Student: The target is a bacterial thioredoxin-dependent peroxiredoxin.

Target sequence: MSQKIIRVGDEIPLFALTDQNGKEFLIKNLIGRKKIVLFFYPKDFTPGCVREACSFRDQYDDFKNLGAEVIGISSDSLKSHQKFAEKYKLPYTLLSDTKGRVRKQFGVPKSVYGLLPGRMTYVIDEKGIVQLSFKNQFGTEKHIEQSLNLLKTQHNEIKLPN

Starting binder: DDDEEDEEELLNLSEEEKEENIRESLQFLRESRAILRQKRGPLYEYHYRIFRRIKRRAERLRGLGTQSEADLMRLLDEIEREQ

Backbone model:
Amino acid sequence: MSQKIIRVGDEIPLFALTDQNGKEFLIKNLIGRKKIVLFFYPKDFTPGCVREACSFRDQYDDFKNLGAEVIGISSDSLKSHQKFAEKYKLPYTLLSDTKGRVRKQFGVPKSVYGLLPGRMTYVIDEKGIVQLSFKNQFGTEKHIEQSLNLLKTQHNEIKLPN
Amino acid sequence: DDDEEDEEELLNLSEEEKEENIRESLQFLRESRAILRQKRGPLYEYHYRIFRRIKRRAERLRGLGTQSEADLMRLLDEIEREQ
């Protein structure tokens, strides 16, 4: 049953990875408590990944105010993530998926003739169910736009009487 | 290892998937140009390895009768003419 692409309506697989501070991160600890914006990106310090990471940083307060944790995942080492977060002042969690296991669990498609890890963002509700699955390899800021638009739409539906 | 598996999958791509790969490869080349022209730096090896593989895949696909590479070849030629 492996290698299915995780899509809207699916329950996410549970996983544990190490964050940039050397601490174990268990995704299950957010289930029941927070919405999750989980973005898979190819490689620390590359121009597109810098743009994406900084765009998530610049909108971080909006994500937090909408009840979401922002979490980035790449195959870079803990040390690379630490340096990446320090240089660009990234306030959110970066997870080290060094063997690509979690990326495989989500079935994130590869890009560029299979030569690049795909760039993909999931918005996940508090029950662990995917609400958005957005893949765009080079439209990096669209990942932030799509995630925020979904979260704002859901927030307005809660605030507005039907 | 994983690259060899990926090449077999490339032979079975739909026309839409082929078009997407062409577009994405061109975009990668465009975004990597500054790094590739510098021929040094912490990210040069990463981008150059991918560039070499894009070039190799384009050559293999052309040898298999797939006409997806005209713009890639032009961009590859342009980058290769640089110092």
């Amino acid at each position: 049953m492996s290698q299915k692409i995780i899509r809207v309506g699916d329950e996410i697989p549970l996983f544990a990875l190490t964050d940039q501070n050397g601490k174990e991160f268990l995704i299950k600890n957010l289930i029941g408590r927070k919405k999750i914006v989980l973005f898979f990106y190819p490689k620390d310090f590359t121009p597109g990944c810098v743009r994406e990471a900084c765009s998530f940083r610049d909108q971080y307060d909006d994500f937090k105010n909408l009840g979401a944790e922002v979490i980035g995942i790449s195959s870079d080492s803990l040390k690379s993530h630490q340096k990446f977060a320090e240089k660009y002042k990234l306030p959110y969690t970066l997870l080290s998926d060094t063997k690509g296991r979690v990326r495989k669990q989500f079935g994130v498609p590869k890009s560029v003739y299979g030569l690049l890890p795909g760039r993909m963002t999931y918005v996940i509700d508090e029950k662990g169910i995917v609400q958005l699955s957005f893949k765009n390899q080079f439209g990096t800021e669209k990942h932030i736009e799509q995630s925020l638009n979904l979260l704002k739409t859901q927030h307005n539906e809660i605030k507005l009487p039907n | 290892d994983d690259d060899e598996e990926d090449e077999e999958e490339l032979l079975n791509l739909s026309e839409e998937e082929k078009e997407e790969n062409i577009r994405e490869s061109l975009q990668f080349l465009r975004e990597s140009r500054a790094i590739l022209r510098q021929k040094r730096g912490p990210l040069y090896e990463y981008h150059y390895r991918i560039f070499r593989r894009i070039k190799r895949r384009a050559e293999r696909l052309r040898g298999l009768g797939t006409q997806s590479e005209a713009d890639l070849m032009r961009l590859l030629d342009e980058i290769e003419r640089e110092q």

Tutor: All structures and shifts in binding here come from a computer model's assessment of predicted interfaces, not from measurement.

Student: The first step gives the binder leucine in place of Phe28, valine in place of Glu31 and tryptophan in place of Tyr46. On the target, Phe28 touches Leu116 and Phe138, Glu31 touches Phe138 and pairs with Arg51, and Tyr46 meets Lys43 and Thr46. Does affinity improve?

Tutor: No, predicted affinity drops sharply. The model finds no reliable bound arrangement, so contacts cannot show which change is responsible. The starting binder remains the template, the design we build on.

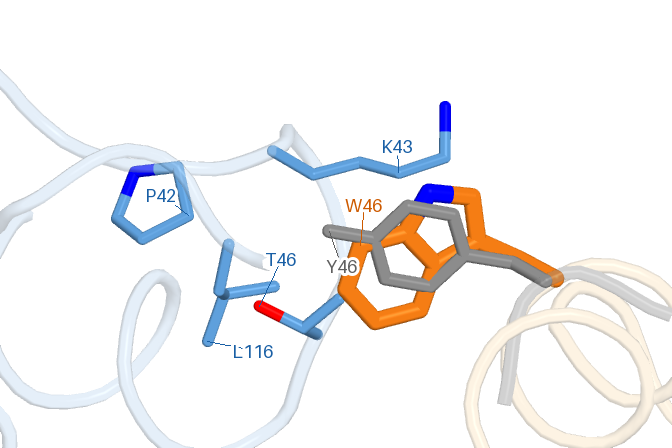
Tryptophan (orange) in place of binder Tyr46 (gray), with target Pro42, Lys43, Thr46 and Leu116 (blue). Throughout, dashed lines are the polar contacts of just the one model drawn; the text counts only contacts that most of the models share.

Student: Next come arginine in place of Gln27, tyrosine in place of Phe28 and proline in place of Ile54. The first two positions share target Phe138, while Ile54 touches target Val112 and Leu115. Is association disrupted?

Tutor: Yes, modelled association is severely disrupted, with no dependable placement. Proline may distort the binder's third helix, but its effect is not isolated.

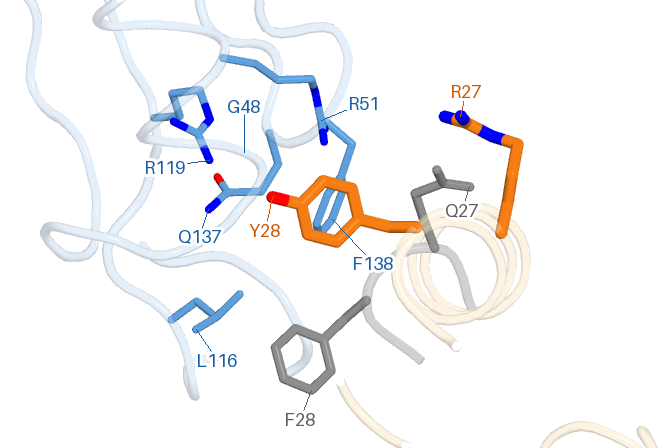
Tyrosine in place of Phe28 and arginine in place of Gln27, overlaid on the earlier pose near target Arg51, Leu116 and Phe138.

Student: Is glutamine in place of Asn21, with serine in place of Leu61, an upgrade or a downgrade? Both old residues touch target Tyr113, and Asn21 hydrogen-bonds to its backbone.

Tutor: A predicted upgrade, and both changes enter the template. Gln21 bonds to the backbones of target Val112 and Tyr113. Ser61 only grazes that tyrosine, but binder Ala58 now meets it. A better fit around this loop may explain the gain.

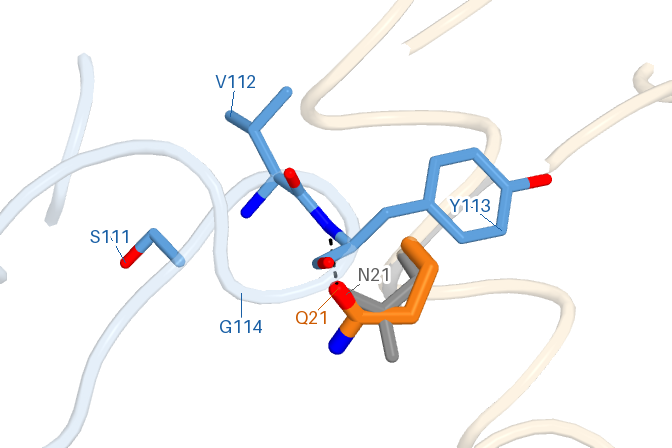
Glutamine in place of Asn21, beside target Val112 and Tyr113.

Student: Binder Leu43 rests against target Thr46. Does proline in place of Leu43 improve affinity?

Tutor: No, computed affinity drops. Pro43 makes no lasting contact, and binder His47 also loses target Thr46. Proline lacks a backbone amide hydrogen and restricts the chain, so it may reshape this end of the third helix.

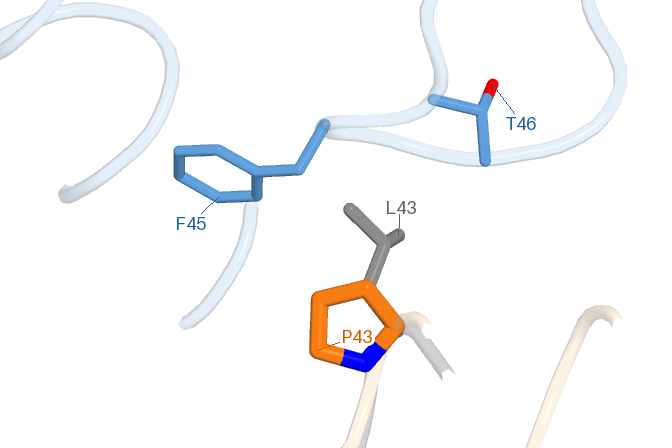
Proline in place of Leu43, near target Phe45 and Thr46.

Student: Binder Leu10 and Gln21 both touch target Tyr113. Does glutamate in place of Leu10, with asparagine in place of Gln21, disrupt association?

Tutor: Yes, association is predicted to weaken. Asn21 keeps both backbone hydrogen bonds here, whereas Glu10 loses the tyrosine. Trading a nonpolar neighbor of that ring for a charge is a plausible cause, though the changes come together.

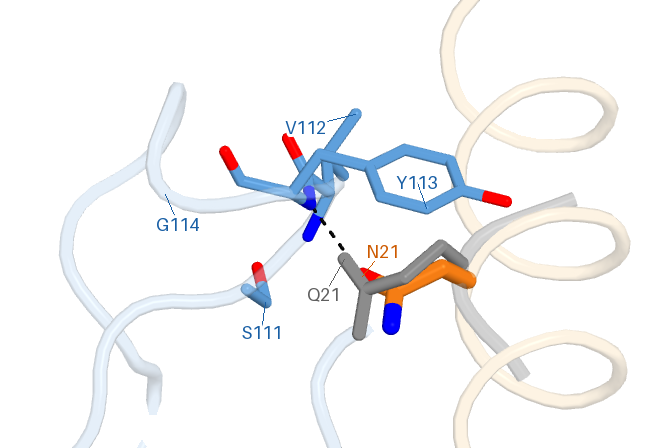
Asparagine in place of Gln21, beside target Val112 and Tyr113.

Student: Binder Gln27 and Glu31 both touch target Phe138, and Glu31 pairs with target Arg51. Is histidine in place of Gln27, plus alanine in place of Glu31, an upgrade or a downgrade?

Tutor: A large downgrade in the model. His27 still meets Phe138, but Ala31 has no stable contact, and the binder's Phe28, Ile54 and Arg57 lose interactions too. The missing salt bridge probably contributes, since alanine has neither reach nor charge.

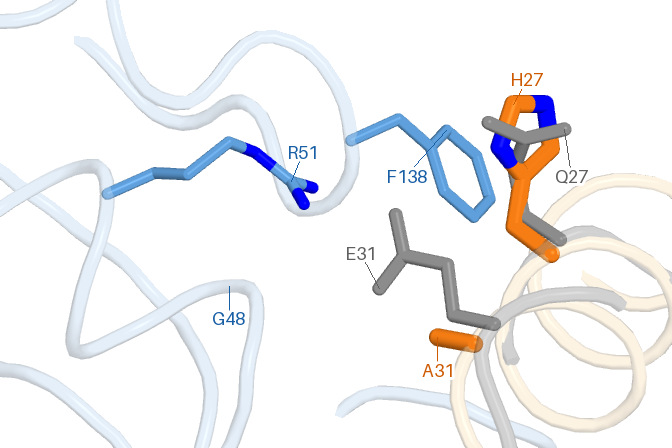
Alanine in place of Glu31 and histidine in place of Gln27, with target Arg51 and Phe138.

Student: Does glutamate in place of Gln27, that same neighbor of target Phe138, improve affinity by itself?

Tutor: No, predicted affinity is steady, so the template stands. Glu27 still lies against the ring, presumably because it is shaped much like glutamine, and its charge finds no partner.

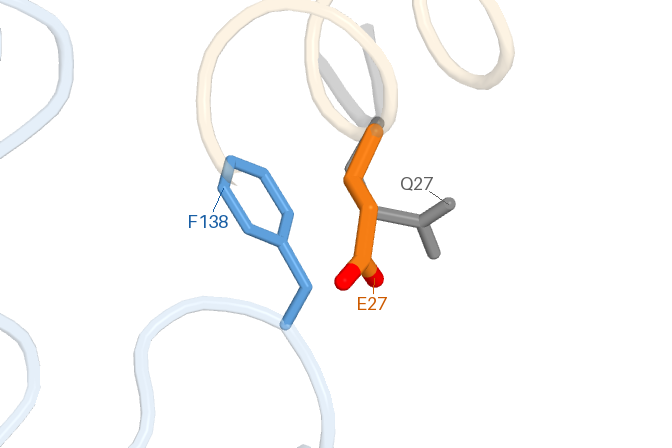
Glutamate in place of Gln27, beside target Phe138.

Student: Now glutamate in place of Gln27 comes with isoleucine in place of Asp6 and leucine in place of Ser61. Asp6 has no regular contact, and Ser61 skims target Tyr113. Is association disrupted?

Tutor: No, modelled association is promoted, and all three join the template. Ile6 brushes Tyr113, while binder Leu61 and Leu72 settle against it. Since Glu27 alone makes little difference, extra nonpolar cover for the tyrosine is the likelier explanation.

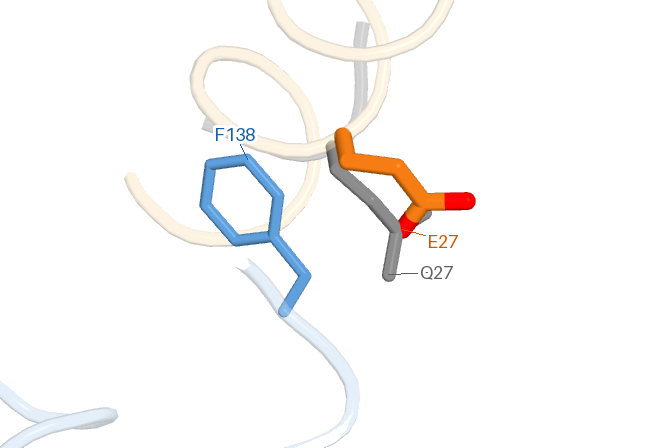
Glutamate in place of Gln27, with target Phe138.

Student: Binder Ile35 touches target Pro47. Is leucine in place of Ile35 an upgrade or a downgrade?

Tutor: Neither; the prediction is a sideways move, and Ile35 stays. Leucine keeps the contact, suggesting that either nonpolar shape serves here.

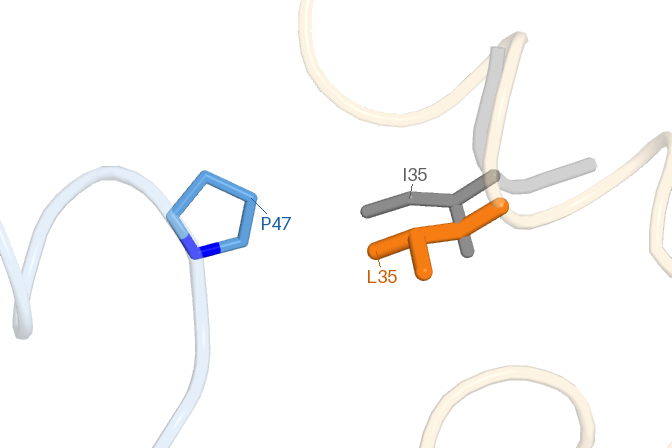
Leucine in place of Ile35, beside target Pro47.

Student: Do arginine in place of Tyr46 and glutamine in place of His47 improve affinity? Both old residues meet target Thr46, and the tyrosine also reaches target Lys43.

Tutor: No, computed affinity is about level, and neither is kept. Arg46 retains Lys43, but both positions let go of Thr46, so those contacts seem dispensable.

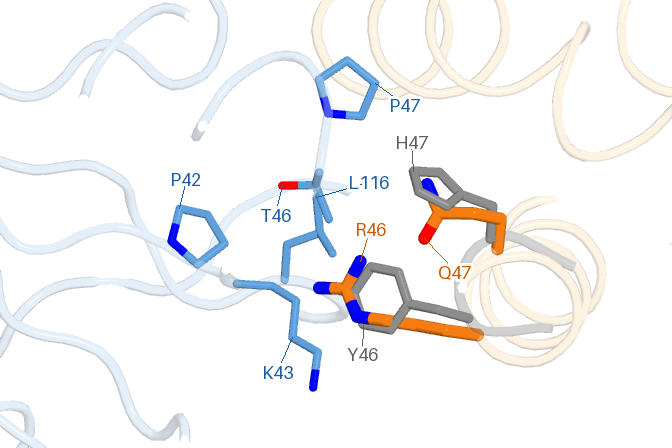
Arginine in place of Tyr46 and glutamine in place of His47, near target Lys43 and Thr46.

Student: Binder Glu27 touches target Phe138, and binder Phe28 spans that ring and target Leu116. Does leucine in place of Glu27, with glutamine in place of Phe28, disrupt association?

Tutor: Yes, predicted association suffers badly. Both new residues keep those neighbors, and Gln28 adds target Val112, but binder Glu31 loses its salt bridge. That loss, or a polar amide in a greasy patch, could be responsible.

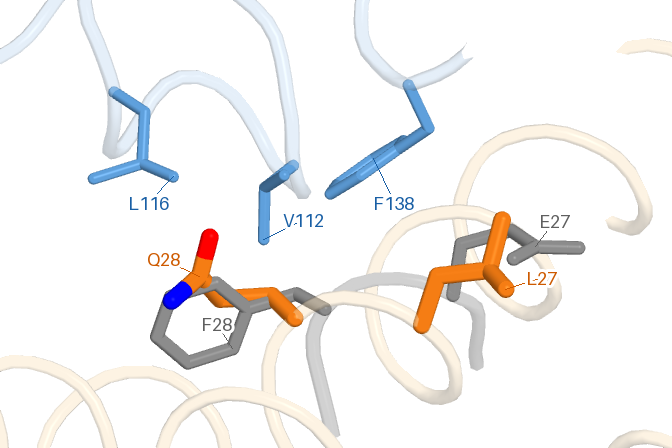
Glutamine in place of Phe28 and leucine in place of Glu27, with target Val112, Leu116 and Phe138.

Student: Take tyrosine in place of Gln21, tryptophan in place of Leu43 and tryptophan in place of Leu72. Gln21 and Leu72 contact target Tyr113, and Leu43 contacts target Thr46. Upgrade or downgrade?

Tutor: A steep predicted downgrade. Tyr21 touches the loop without bonding to its backbone, Trp43 shifts to target Phe45, and Trp72 loses contact. Binder Ile54, Arg57 and Ala58 stop packing against Tyr113, so the added bulk may displace it.

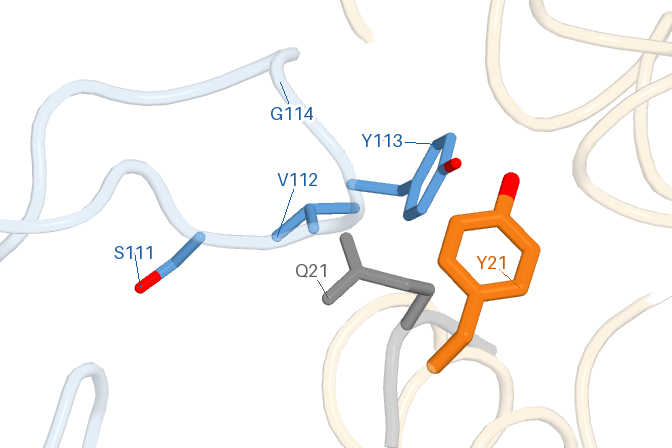
Tyrosine in place of Gln21, beside target Val112 and Tyr113.

Student: Does affinity improve with isoleucine in place of Tyr46, serine in place of His47 and tryptophan in place of Arg57? The first two positions touch target Thr46. Arg57 lies against target Tyr113 and Leu115 and bonds to the tyrosine's backbone.

Tutor: No, expected affinity falls greatly, and no trustworthy pose emerges. Positions 46 and 47 tolerate the earlier changes, which casts suspicion on losing Arg57 without proving it.

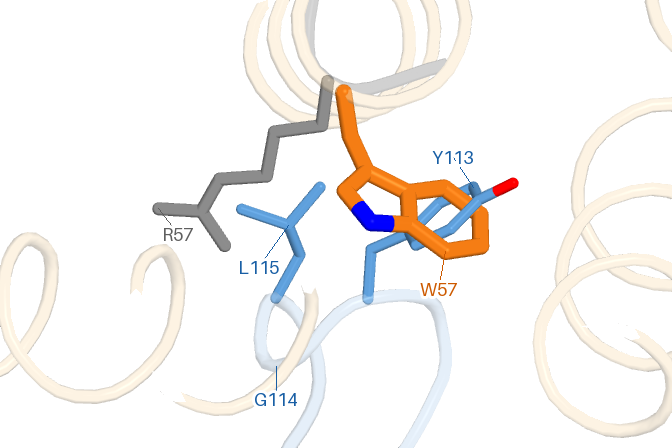
Tryptophan in place of Arg57, overlaid on the earlier pose near target Tyr113, Gly114 and Leu115.

Student: Ser25, in the binder's second helix, sits against target Tyr113. Does leucine in place of Ser25 disrupt association?

Tutor: Yes, heavily, according to the model. Leu25 meets target Val112 instead, binder Ile54 loses both Val112 and Tyr113, and binder Arg57 loses its packing against Tyr113. Serine's small size probably leaves the room this loop needs.

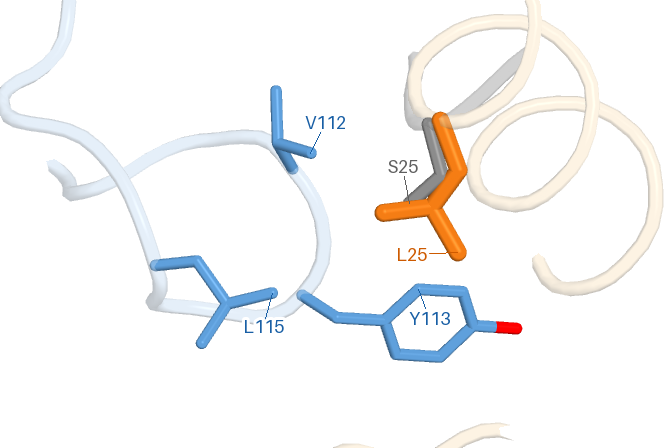
Leucine in place of Ser25, with target Val112, Tyr113 and Leu115.

Student: Consider tyrosine in place of Leu10, asparagine in place of Glu31 and isoleucine in place of Ala58. Leu10 and Ala58 touch target Tyr113, while Glu31 contacts target Pro47 and Arg51. Upgrade or downgrade?

Tutor: A computed downgrade. Tyr10 and Ile58 still reach Tyr113, but neutral Asn31 only grazes target Phe138 and forms no salt bridge. That again points to the acid, though it is not changed alone.

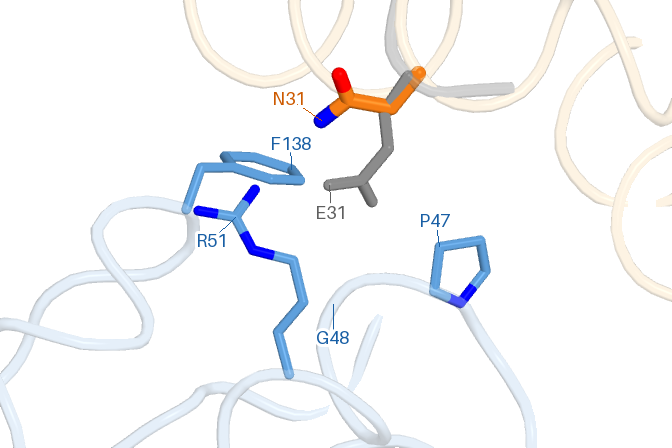
Asparagine in place of Glu31, near target Pro47, Arg51 and Phe138.

Student: Binder Arg53 leans on target Leu115. Does methionine in place of Arg53 improve affinity?

Tutor: No, modelled affinity holds steady, and Arg53 stays. Methionine makes the same contact, which suggests that arginine contributes through its carbon chain more than its charge.

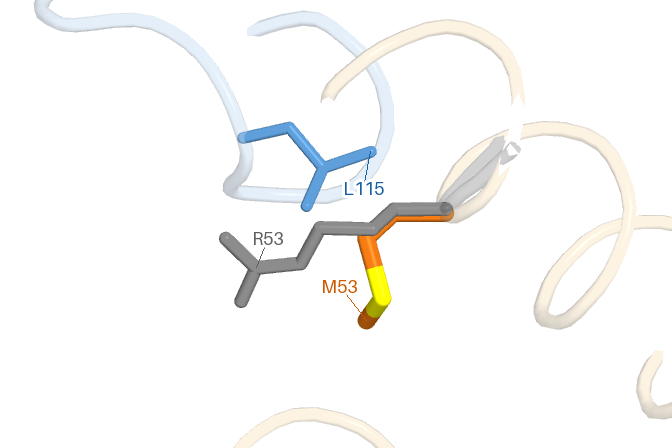
Methionine in place of Arg53, beside target Leu115.

Student: Binder Ile54 touches target Val112, Tyr113 and Leu115. Does leucine in place of Ile54 disrupt association?

Tutor: No, predicted association is promoted, and Leu54 enters the template. It keeps the same partners, while binder Phe28 gains target Val112 and binder Glu24 shifts its packing from Val112 to target Gln137. Leucine branches farther from the backbone, which may suit both the helix and the loop against it.

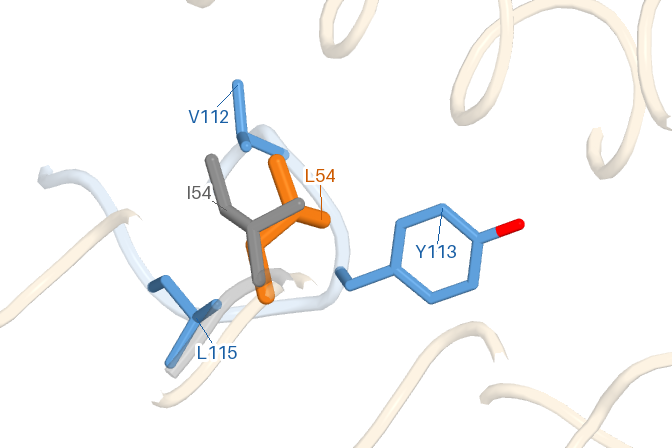
Leucine in place of Ile54, with target Val112, Tyr113 and Leu115.

Student: Which design is best overall?

Tutor: This template, which is predicted to bind far better than the start. It carries Ile6, Gln21, Glu27 and Leu54, with Leu61 restored.

Final binder: DDDEEIEEELLNLSEEEKEEQIRESLEFLRESRAILRQKRGPLYEYHYRIFRRLKRRAERLRGLGTQSEADLMRLLDEIEREQ

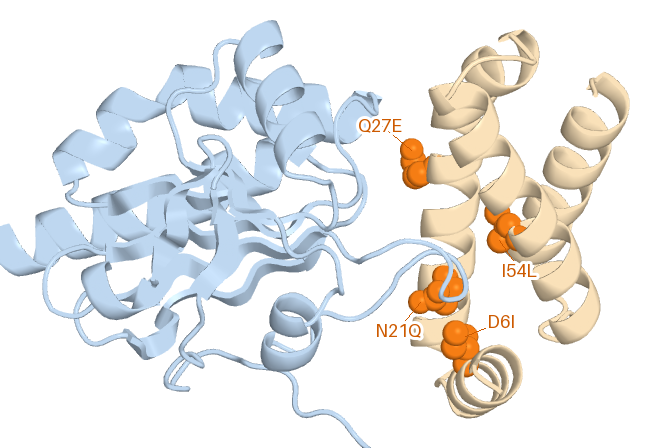
The final complex, with the target pale blue, the binder pale orange and side chains that differ from the start as orange spheres.

Student: What does this target want from a binder?

Tutor: The predictions favor a snug, largely nonpolar cradle for the target loop around Tyr113, built from binder Leu10, Leu54, Ala58, Leu61 and Leu72, with a small residue at 25. The binder's Gln21, Glu24 and Arg57 hydrogen-bond to that loop's backbone, and Glu24 also pairs with target Lys135.

They also favor phenylalanine at binder position 28, against target Leu116 and Phe138, and an acid at 31, facing target Arg51, although both lessons rest on combined changes. Binder positions 27, 35, 46, 47 and 53 allow some variation. The modelled results argue against proline in the third helix, bulky residues crowding the loop, and giving up the salt bridge to Arg51.